Review of an antibody Fv designed against 2-iminobutanoate/2-iminopropanoate deaminase

The target is 2-iminobutanoate/2-iminopropanoate deaminase from Thermodesulfobacteriota. Its site centers on a loop of small and nonpolar residues between helical segments, with charged side chains on either flank.

Target sequence: MAIATIHTDKAPAAVGPYSQAVQSGNMIFVSGQLGLIPEKGALAPGFKEQTRQALQNMQAILEAGNSSLSQVLSVDVFVTDMSRFADLNAIYEEFFSDHAPARAAIEVKGLPLGGLVEFKCIALVD

Starting Fv: VH: QVQLQESGAGLVKPSETLSLTCGVAGGSISGHAWSWIRQPPGKGLEWIGEIYNLRHTDYNPSLKSRVTISVDTSKSQFSLKLSSVTAADTAVYYCARDKAELGLAGTPVYWGQGTLVTVSS VL: DIQMTQSPSILSASVGDRVTITCRASQSVDGSVAWYQQKPGKAPTLVIYDDTNLYSGVPSRFSGTESGTEFTLTISSLQPDDFATYYCQQISSDTSTFGQGTKLEIK

Co-folded model of the target and the binder:
């Protein structure tokens, strides 16, 4: 199967040796998304705002790859402070209200750029 | 440790431009967000604006038409210009750096000592 | 624009008291809230960031809470060093607003 790269200006540009997402067959693999505001190149101002922005970035990349949040199979969640997980869940539920993919969540020592949260997903493409 | 120092004229005539510079020592100016905040004598704090990624600015809507914040990386400085000043612009002016490692652009953590600027004829 | 209404304006209290200072946003905040302490003639110092997080080196008697549009700073057992003026700050992606301040003074 060929490997296609996915790109959109509606999400933060890849600033290193990775793609926003790659697709092979009916599967799309979305790179970990920080709460970066695409137009500003800066992190959103706080945990809740970064959570929302990271999910919006992931959604934009999925849509650019002809996928959607309803086609997500698996989400990895990385946070630097697990005590804020209830706040994350409240926002996450807005994006996954009708469909809940498989999920793992872990607390990490740090994320790039001092980020507070990161989401990575795998989804289907029609 | 980052250290910040405001400098500029302490007295400005009405209708002229208030101009301040913040010298930054002990850290890089790129990769961080930088703020100006003011406090009229005996009054509360007022956020003026910020600059990040060297050129992206956000300003207090009430001041936006009169405010310019800029960075000079060669001098490790960032600046405030406030045009058309009146007596209402008399205040202590602070420069600050936000706490970048916590993803908190817009949250000043490292503050200068402040400098009083008086607007008087 | 989001307005931050801070109350009370002046709070008189004794050492050992539990005190609470409130900041209310005029609408739902799509951003975070920070709290600062300022002593006369000094620059403000950060106490709470991102709604509820205690800044490094701040005593554990300080705490922040958030519920809807209401944000609080609580000092569980007031110490002599805590008499100061406190400000909340709302931070959004493109603007920021301070509350009017609360002067915490000895009773």
């Amino acid at each position: 199967m060929a490997i296609a790269t996915i790109h959109t200006d509606k999400a933060p540009a890849a600033v290193g040796p990775y793609s926003q997402a790659v697709q092979s067959g009916n599967m799309i693999f979305v790179s970990g998304q920080l709460g970066l505001i695409p137009e500003k190149g800066a992190l959103a101002p706080g945990f809740k705002e970064q959570t929302r922005q990271a999910l919006q970035n992931m959604q934009a990349i999925l849509e650019a790859g002809n996928s959607s949040l309803s086609q997500v199979l698996s989400v990895d969640v990385f946070v630097t402070d697990m005590s804020r997980f209830a706040d994350l869940n409240a926002i996450y539920e807005e994006f996954f209200s009708d469909h809940a993919p498989a999920r793992a969540a872990i607390e990490v020592k740090g994320l790039p750029l001092g980020g507070l949260v990161e989401f990575k997903c795998i989804a289907l493409v029609d | 440790q980052v250290q910040l120092q405001e400098s500029g004229a302490g007295l400005v005539k009405p209708s002229e431009t208030l101009s301040l510079t913040c010298g930054v020592a002990g850290g890089s100016i790129s990769g961080h967000a930088w703020s100006w905040i003011r406090q009229p004598p005996g009054k509360g704090l007022e956020w003026i604006g910020e600059i990040y990624n060297l050129r992206h600015t956000d300003y207090n809507p009430s001041l936006k038409s009169r405010v310019t914040i800029s960075v000079d990386t060669s001098k490790s400085q960032f600046s405030l210009k406030l045009s058309s000043v009146t007596a209402a612009d008399t205040a202590v002016y602070y420069c600050a750096r936000d706490k970048a490692e916590l993803g908190l652009a817009g949250t000043p953590v490292y503050w200068g000592q402040g400098t009083l600027v008086t607007v008087s004829s | 624009d989001i307005q931050m209404t801070q109350s009370p304006s002046i709070l008189s209290a004794s050492v050992g008291d539990r005190v609470t200072i409130t900041c209310r946003a005029s609408q739902s905040v799509d951003g975070s809230v920070a709290w600062y302490q300022q002593k006369p003639g000094k620059a403000p110092t950060l106490v709470i960031y991102d709604d509820t997080n205690l800044y490094s080196g701040v005593p554990s008697r300080f705490s922040g809470t958030e519920s809807g549009t209401e944000f609080t700073l609580t000092i569980s057992s007031l110490q002599p060093d805590d008499f100061a003026t406190y400000y909340c700050q709302q931070i959004s992606s493109d603007t920021s607003t301070f509350g009017q301040g609360t002067k915490l003074e000895i009773k």

Binder residues carry H: for the heavy chain or L: for the light chain, and target residues have no prefix. Numbering is sequential along each chain, not by an antibody scheme. Initially, CDR-H2 meets K40, G41 and A42, while the light chain covers P45 through E49 and reaches R84. All structures and outcomes here come from a structure prediction model, with nothing measured in an assay.

The first candidate makes the swap H:L104->Y in CDR-H3, where the leucine has no consistent contact with the target. Predicted binding is essentially unchanged, and the starting design remains the running best. The tyrosine rests against P45, apparently to little effect.

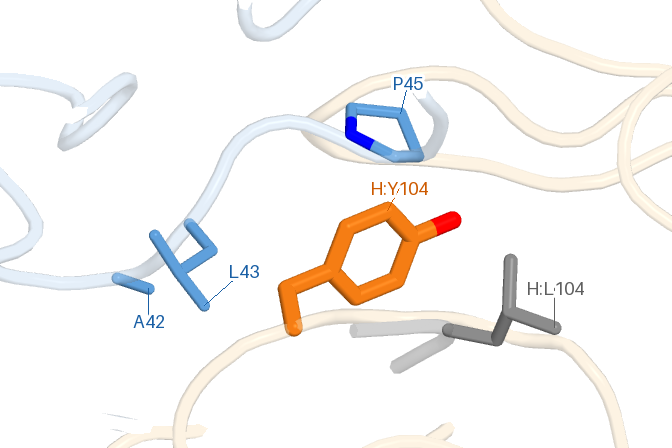
H:L104->Y near A42, L43 and P45, with the old binder overlaid on the new pose, the old side chain gray, the new one orange and target residues blue. Each close-up shows one of several predicted models, with close polar atoms joined by dashes; the description keeps to bonds found in a majority of the models.

In CDR-H1, H:W34->L replaces a tryptophan that also lacks a stable target contact. Predicted binding is improved, and this candidate becomes the running best. The leucine makes no lasting contact either, but H:H56 now lies against K40. The benefit may be indirect, with the smaller side chain letting CDR-H2 settle differently.

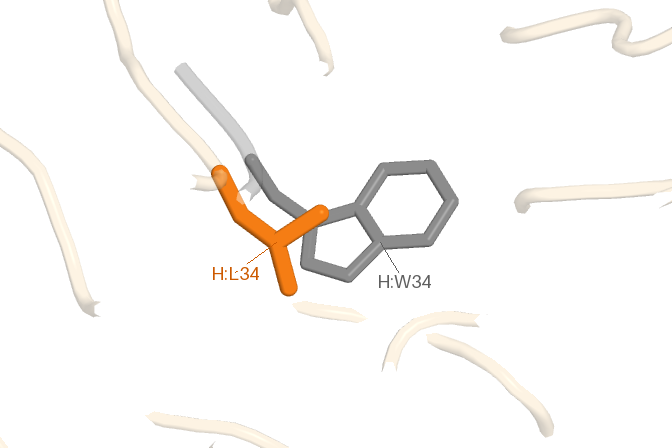
H:W34->L, with no target residue near enough to show.

H:A105->M lengthens a CDR-H3 side chain that sits against L43. The candidate scores level with the running best, so alanine stays. Methionine touches K40 and A42 instead. Elsewhere, L:D30 gains a salt bridge to R52 while L:E66 approaches the like-charged D87, so gains and losses may cancel.

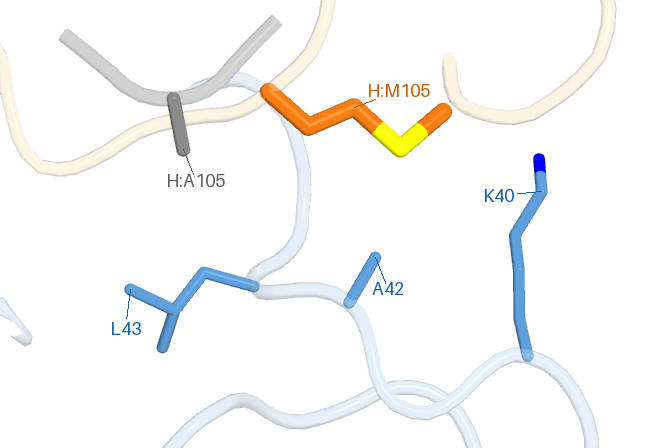
H:A105->M beside K40, A42 and L43.

The swap H:H56->L removes a CDR-H2 histidine that leans on K40 and hydrogen bonds to its backbone. Predicted affinity decreases, and the histidine is kept. Leucine still touches K40, but its side chain cannot form a hydrogen bond, which probably accounts for the drop.

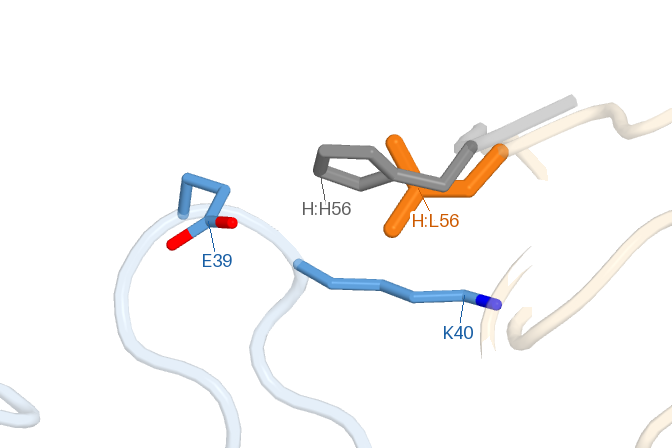
H:H56->L beside E39 and K40.

In CDR-L2, L:D50->Q replaces an aspartate that contacts G46, hydrogen bonds to the F47 backbone and forms a salt bridge with R84. The swap is computed to be unfavorable and is dropped. Glutamine trades those contacts for a hydrogen bond to the P45 backbone. New bonds from L:D30 and L:S93 to E49 seem unable to make up for the lost charge pair and hold on F47.

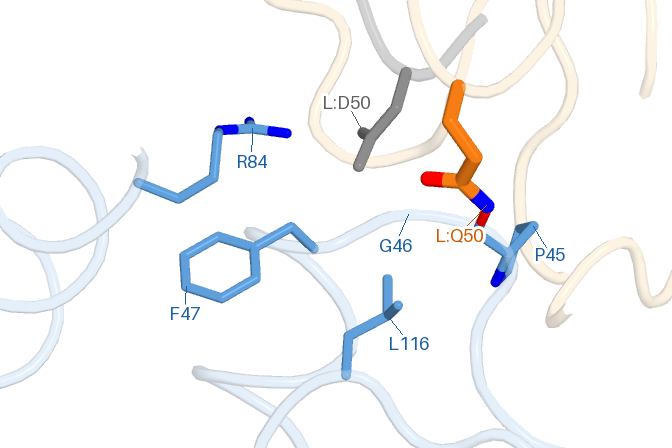
L:D50->Q among P45, G46, F47, R84 and L116.

L:S92->W changes a CDR-L3 serine that only grazes P45. By the model, this candidate is far less likely to bind, and it is set aside. The complex cannot be placed with confidence, so there are no new contacts to interpret. One possibility is that an indole is too bulky to fit beside the target loop.

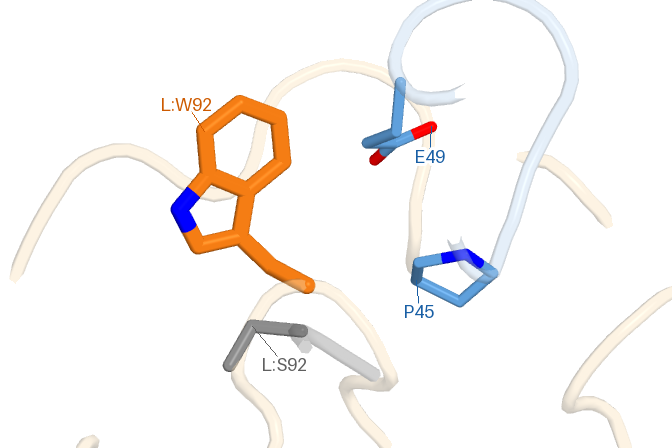
L:S92->W with P45 and E49.

The swap L:N53->W puts tryptophan in CDR-L2, where the asparagine lightly brushes R84. Predicted binding is about the same, and the running best stands. The ring lies against R84, but added contact from this position appears to count for little.

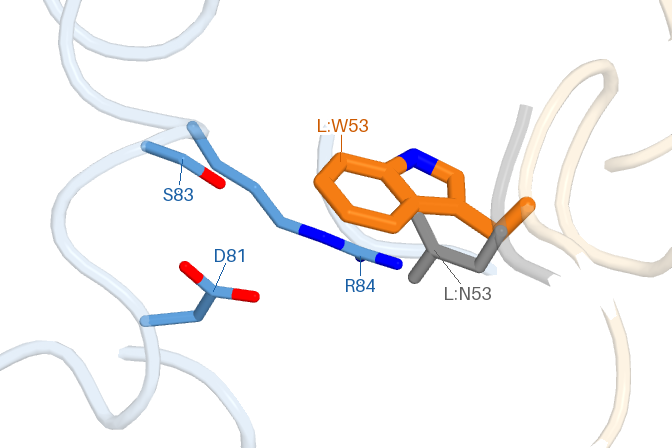
L:N53->W near D81, S83 and R84.

One position earlier, L:T52->Y replaces a threonine with no persistent target contact. Predicted affinity increases, and the swap joins H:W34->L in the running best. Tyrosine rests on R84 and hydrogen bonds to both R84 and D87. In addition, L:D30 pairs with R52 and sheds its repulsion with E49, while H:N53 bonds to the G41 backbone. Covering R84 is a plausible source of the gain, though these other shifts may contribute.

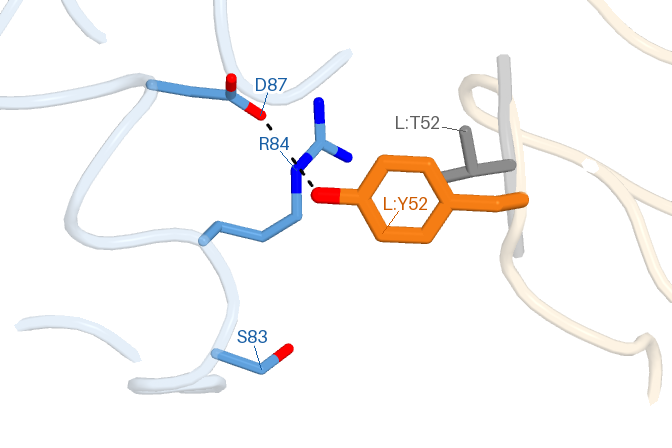
L:T52->Y with S83, R84 and D87.

On that background, L:D50->S shortens the aspartate that engages G46, F47 and R84. The candidate scores below the running best, so aspartate stays. Serine hydrogen bonds to R84 but gives up the salt bridge and the G46 and F47 contacts, and L:D51 loses its salt bridge to K48. New contacts from H:L102 to T80 and L116 evidently do not compensate. Together with the glutamine result, this suggests that a neutral polar group cannot stand in for the carboxylate.

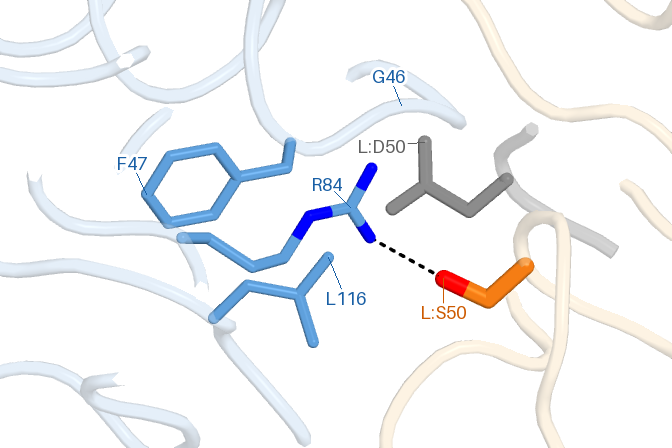
L:D50->S among G46, F47, R84 and L116.

In CDR-L1, L:V29->L enlarges a valine that only just reaches K48. The swap is computed to be roughly neutral and is not kept. Leucine is equally marginal against K48, consistent with a position at the edge of the interface.

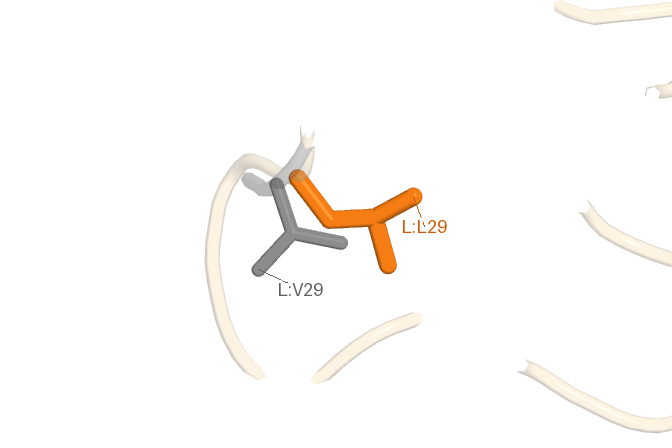
L:V29->L, with no target residue within drawing range.

H:G106->K adds a long, positive side chain to CDR-H3, where glycine skims P45. Predicted binding is sharply reduced, and glycine is retained. Lysine touches P45 but brings its charge close to K40. Meanwhile, H:N53 loses its bond to G41, and L:D30 loses contacts with E49 and R52. Repulsion and crowding are both likely causes, and this single swap cannot separate them.

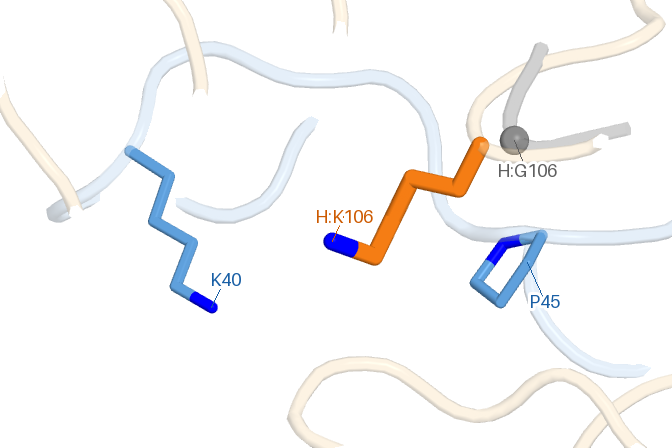
H:G106->K beside K40 and P45.

L:Y52->F strips the hydroxyl from the tyrosine that covers R84 and hydrogen bonds to R84 and D87. Predicted affinity holds about steady, and the running best keeps tyrosine. Phenylalanine still lies against R84 without the hydrogen bonds, which suggests that the ring supplies most of the advantage over threonine.

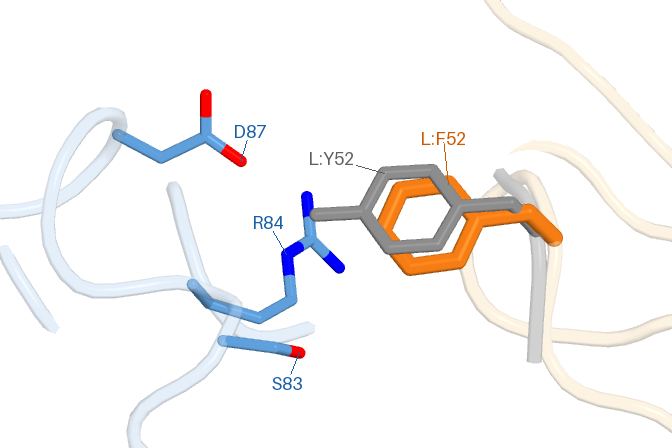
L:Y52->F with S83, R84 and D87.

The swap H:H56->Y changes the histidine that, in the running best, simply rests against K40. Predicted binding is effectively unchanged, so histidine remains. Tyrosine contacts E39 and K40 and hydrogen bonds to the E39 backbone. Set beside the leucine result, this hints that the position suits a ring capable of hydrogen bonding.

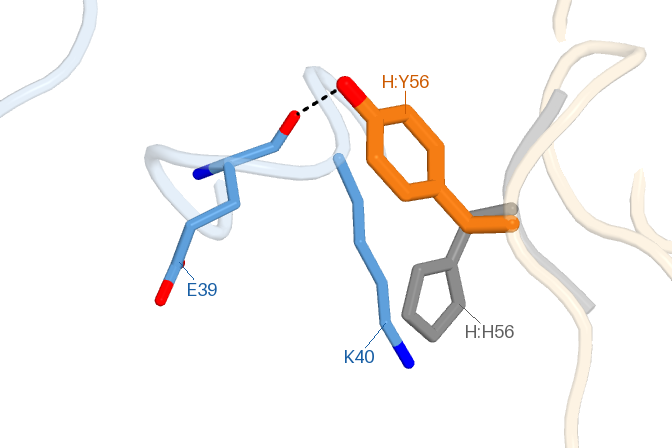
H:H56->Y beside E39 and K40.

Also in CDR-H2, H:Y52->A trims a tyrosine that sits against A42. This candidate scores above the running best and replaces it. Alanine makes only glancing contact with K40 and A42, but H:R55 gains a hydrogen bond to the K40 backbone. Removing the ring may let the rest of CDR-H2 fit the target more closely.

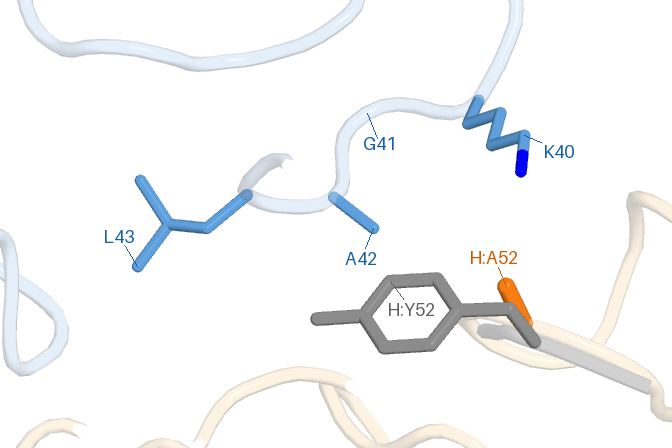
H:Y52->A near K40, G41, A42 and L43.

The best design overall carries H:W34->L, L:T52->Y and H:Y52->A. Its predicted binding is greatly improved over the start, and its interface is modelled with confidence.

Final Fv: VH: QVQLQESGAGLVKPSETLSLTCGVAGGSISGHALSWIRQPPGKGLEWIGEIANLRHTDYNPSLKSRVTISVDTSKSQFSLKLSSVTAADTAVYYCARDKAELGLAGTPVYWGQGTLVTVSS VL: DIQMTQSPSILSASVGDRVTITCRASQSVDGSVAWYQQKPGKAPTLVIYDDYNLYSGVPSRFSGTESGTEFTLTISSLQPDDFATYYCQQISSDTSTFGQGTKLEIK

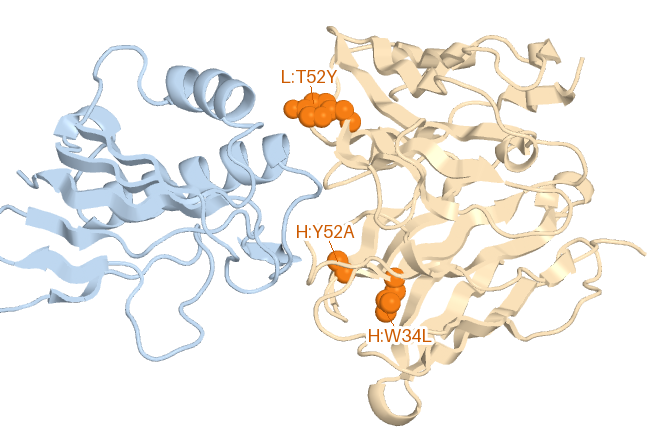
The whole final complex, with the target pale blue, the binder pale orange and side chains that differ from the start as orange spheres.

The predictions favor a binder that meets this target's basic residues with acidic ones: H:D58 at K40, L:D50 and L:D51 at R84, and L:D51 and L:E66 at K48. Of these, only L:D50 is varied, and it prefers aspartate to glutamine or serine. An aromatic ring at L:52 is favored against R84, with the hydroxyl apparently optional. Between the charged flanks, L:I91 and H:A105 provide nonpolar contact with P45 and L43, and L:S93 hydrogen bonds to K40 and E49.

On the heavy chain, the modelled interface has H:N53 and H:R55 bonding to the exposed backbone around K40 and G41. The predictions prefer histidine or tyrosine at H:56, and the smaller leucine at H:34 and alanine at H:52 over the original aromatics. They argue against leucine at H:56, neutralizing L:D50 and, most strongly, tryptophan at L:92 or lysine at H:106, where small, uncharged residues appear best suited to the space beside P45.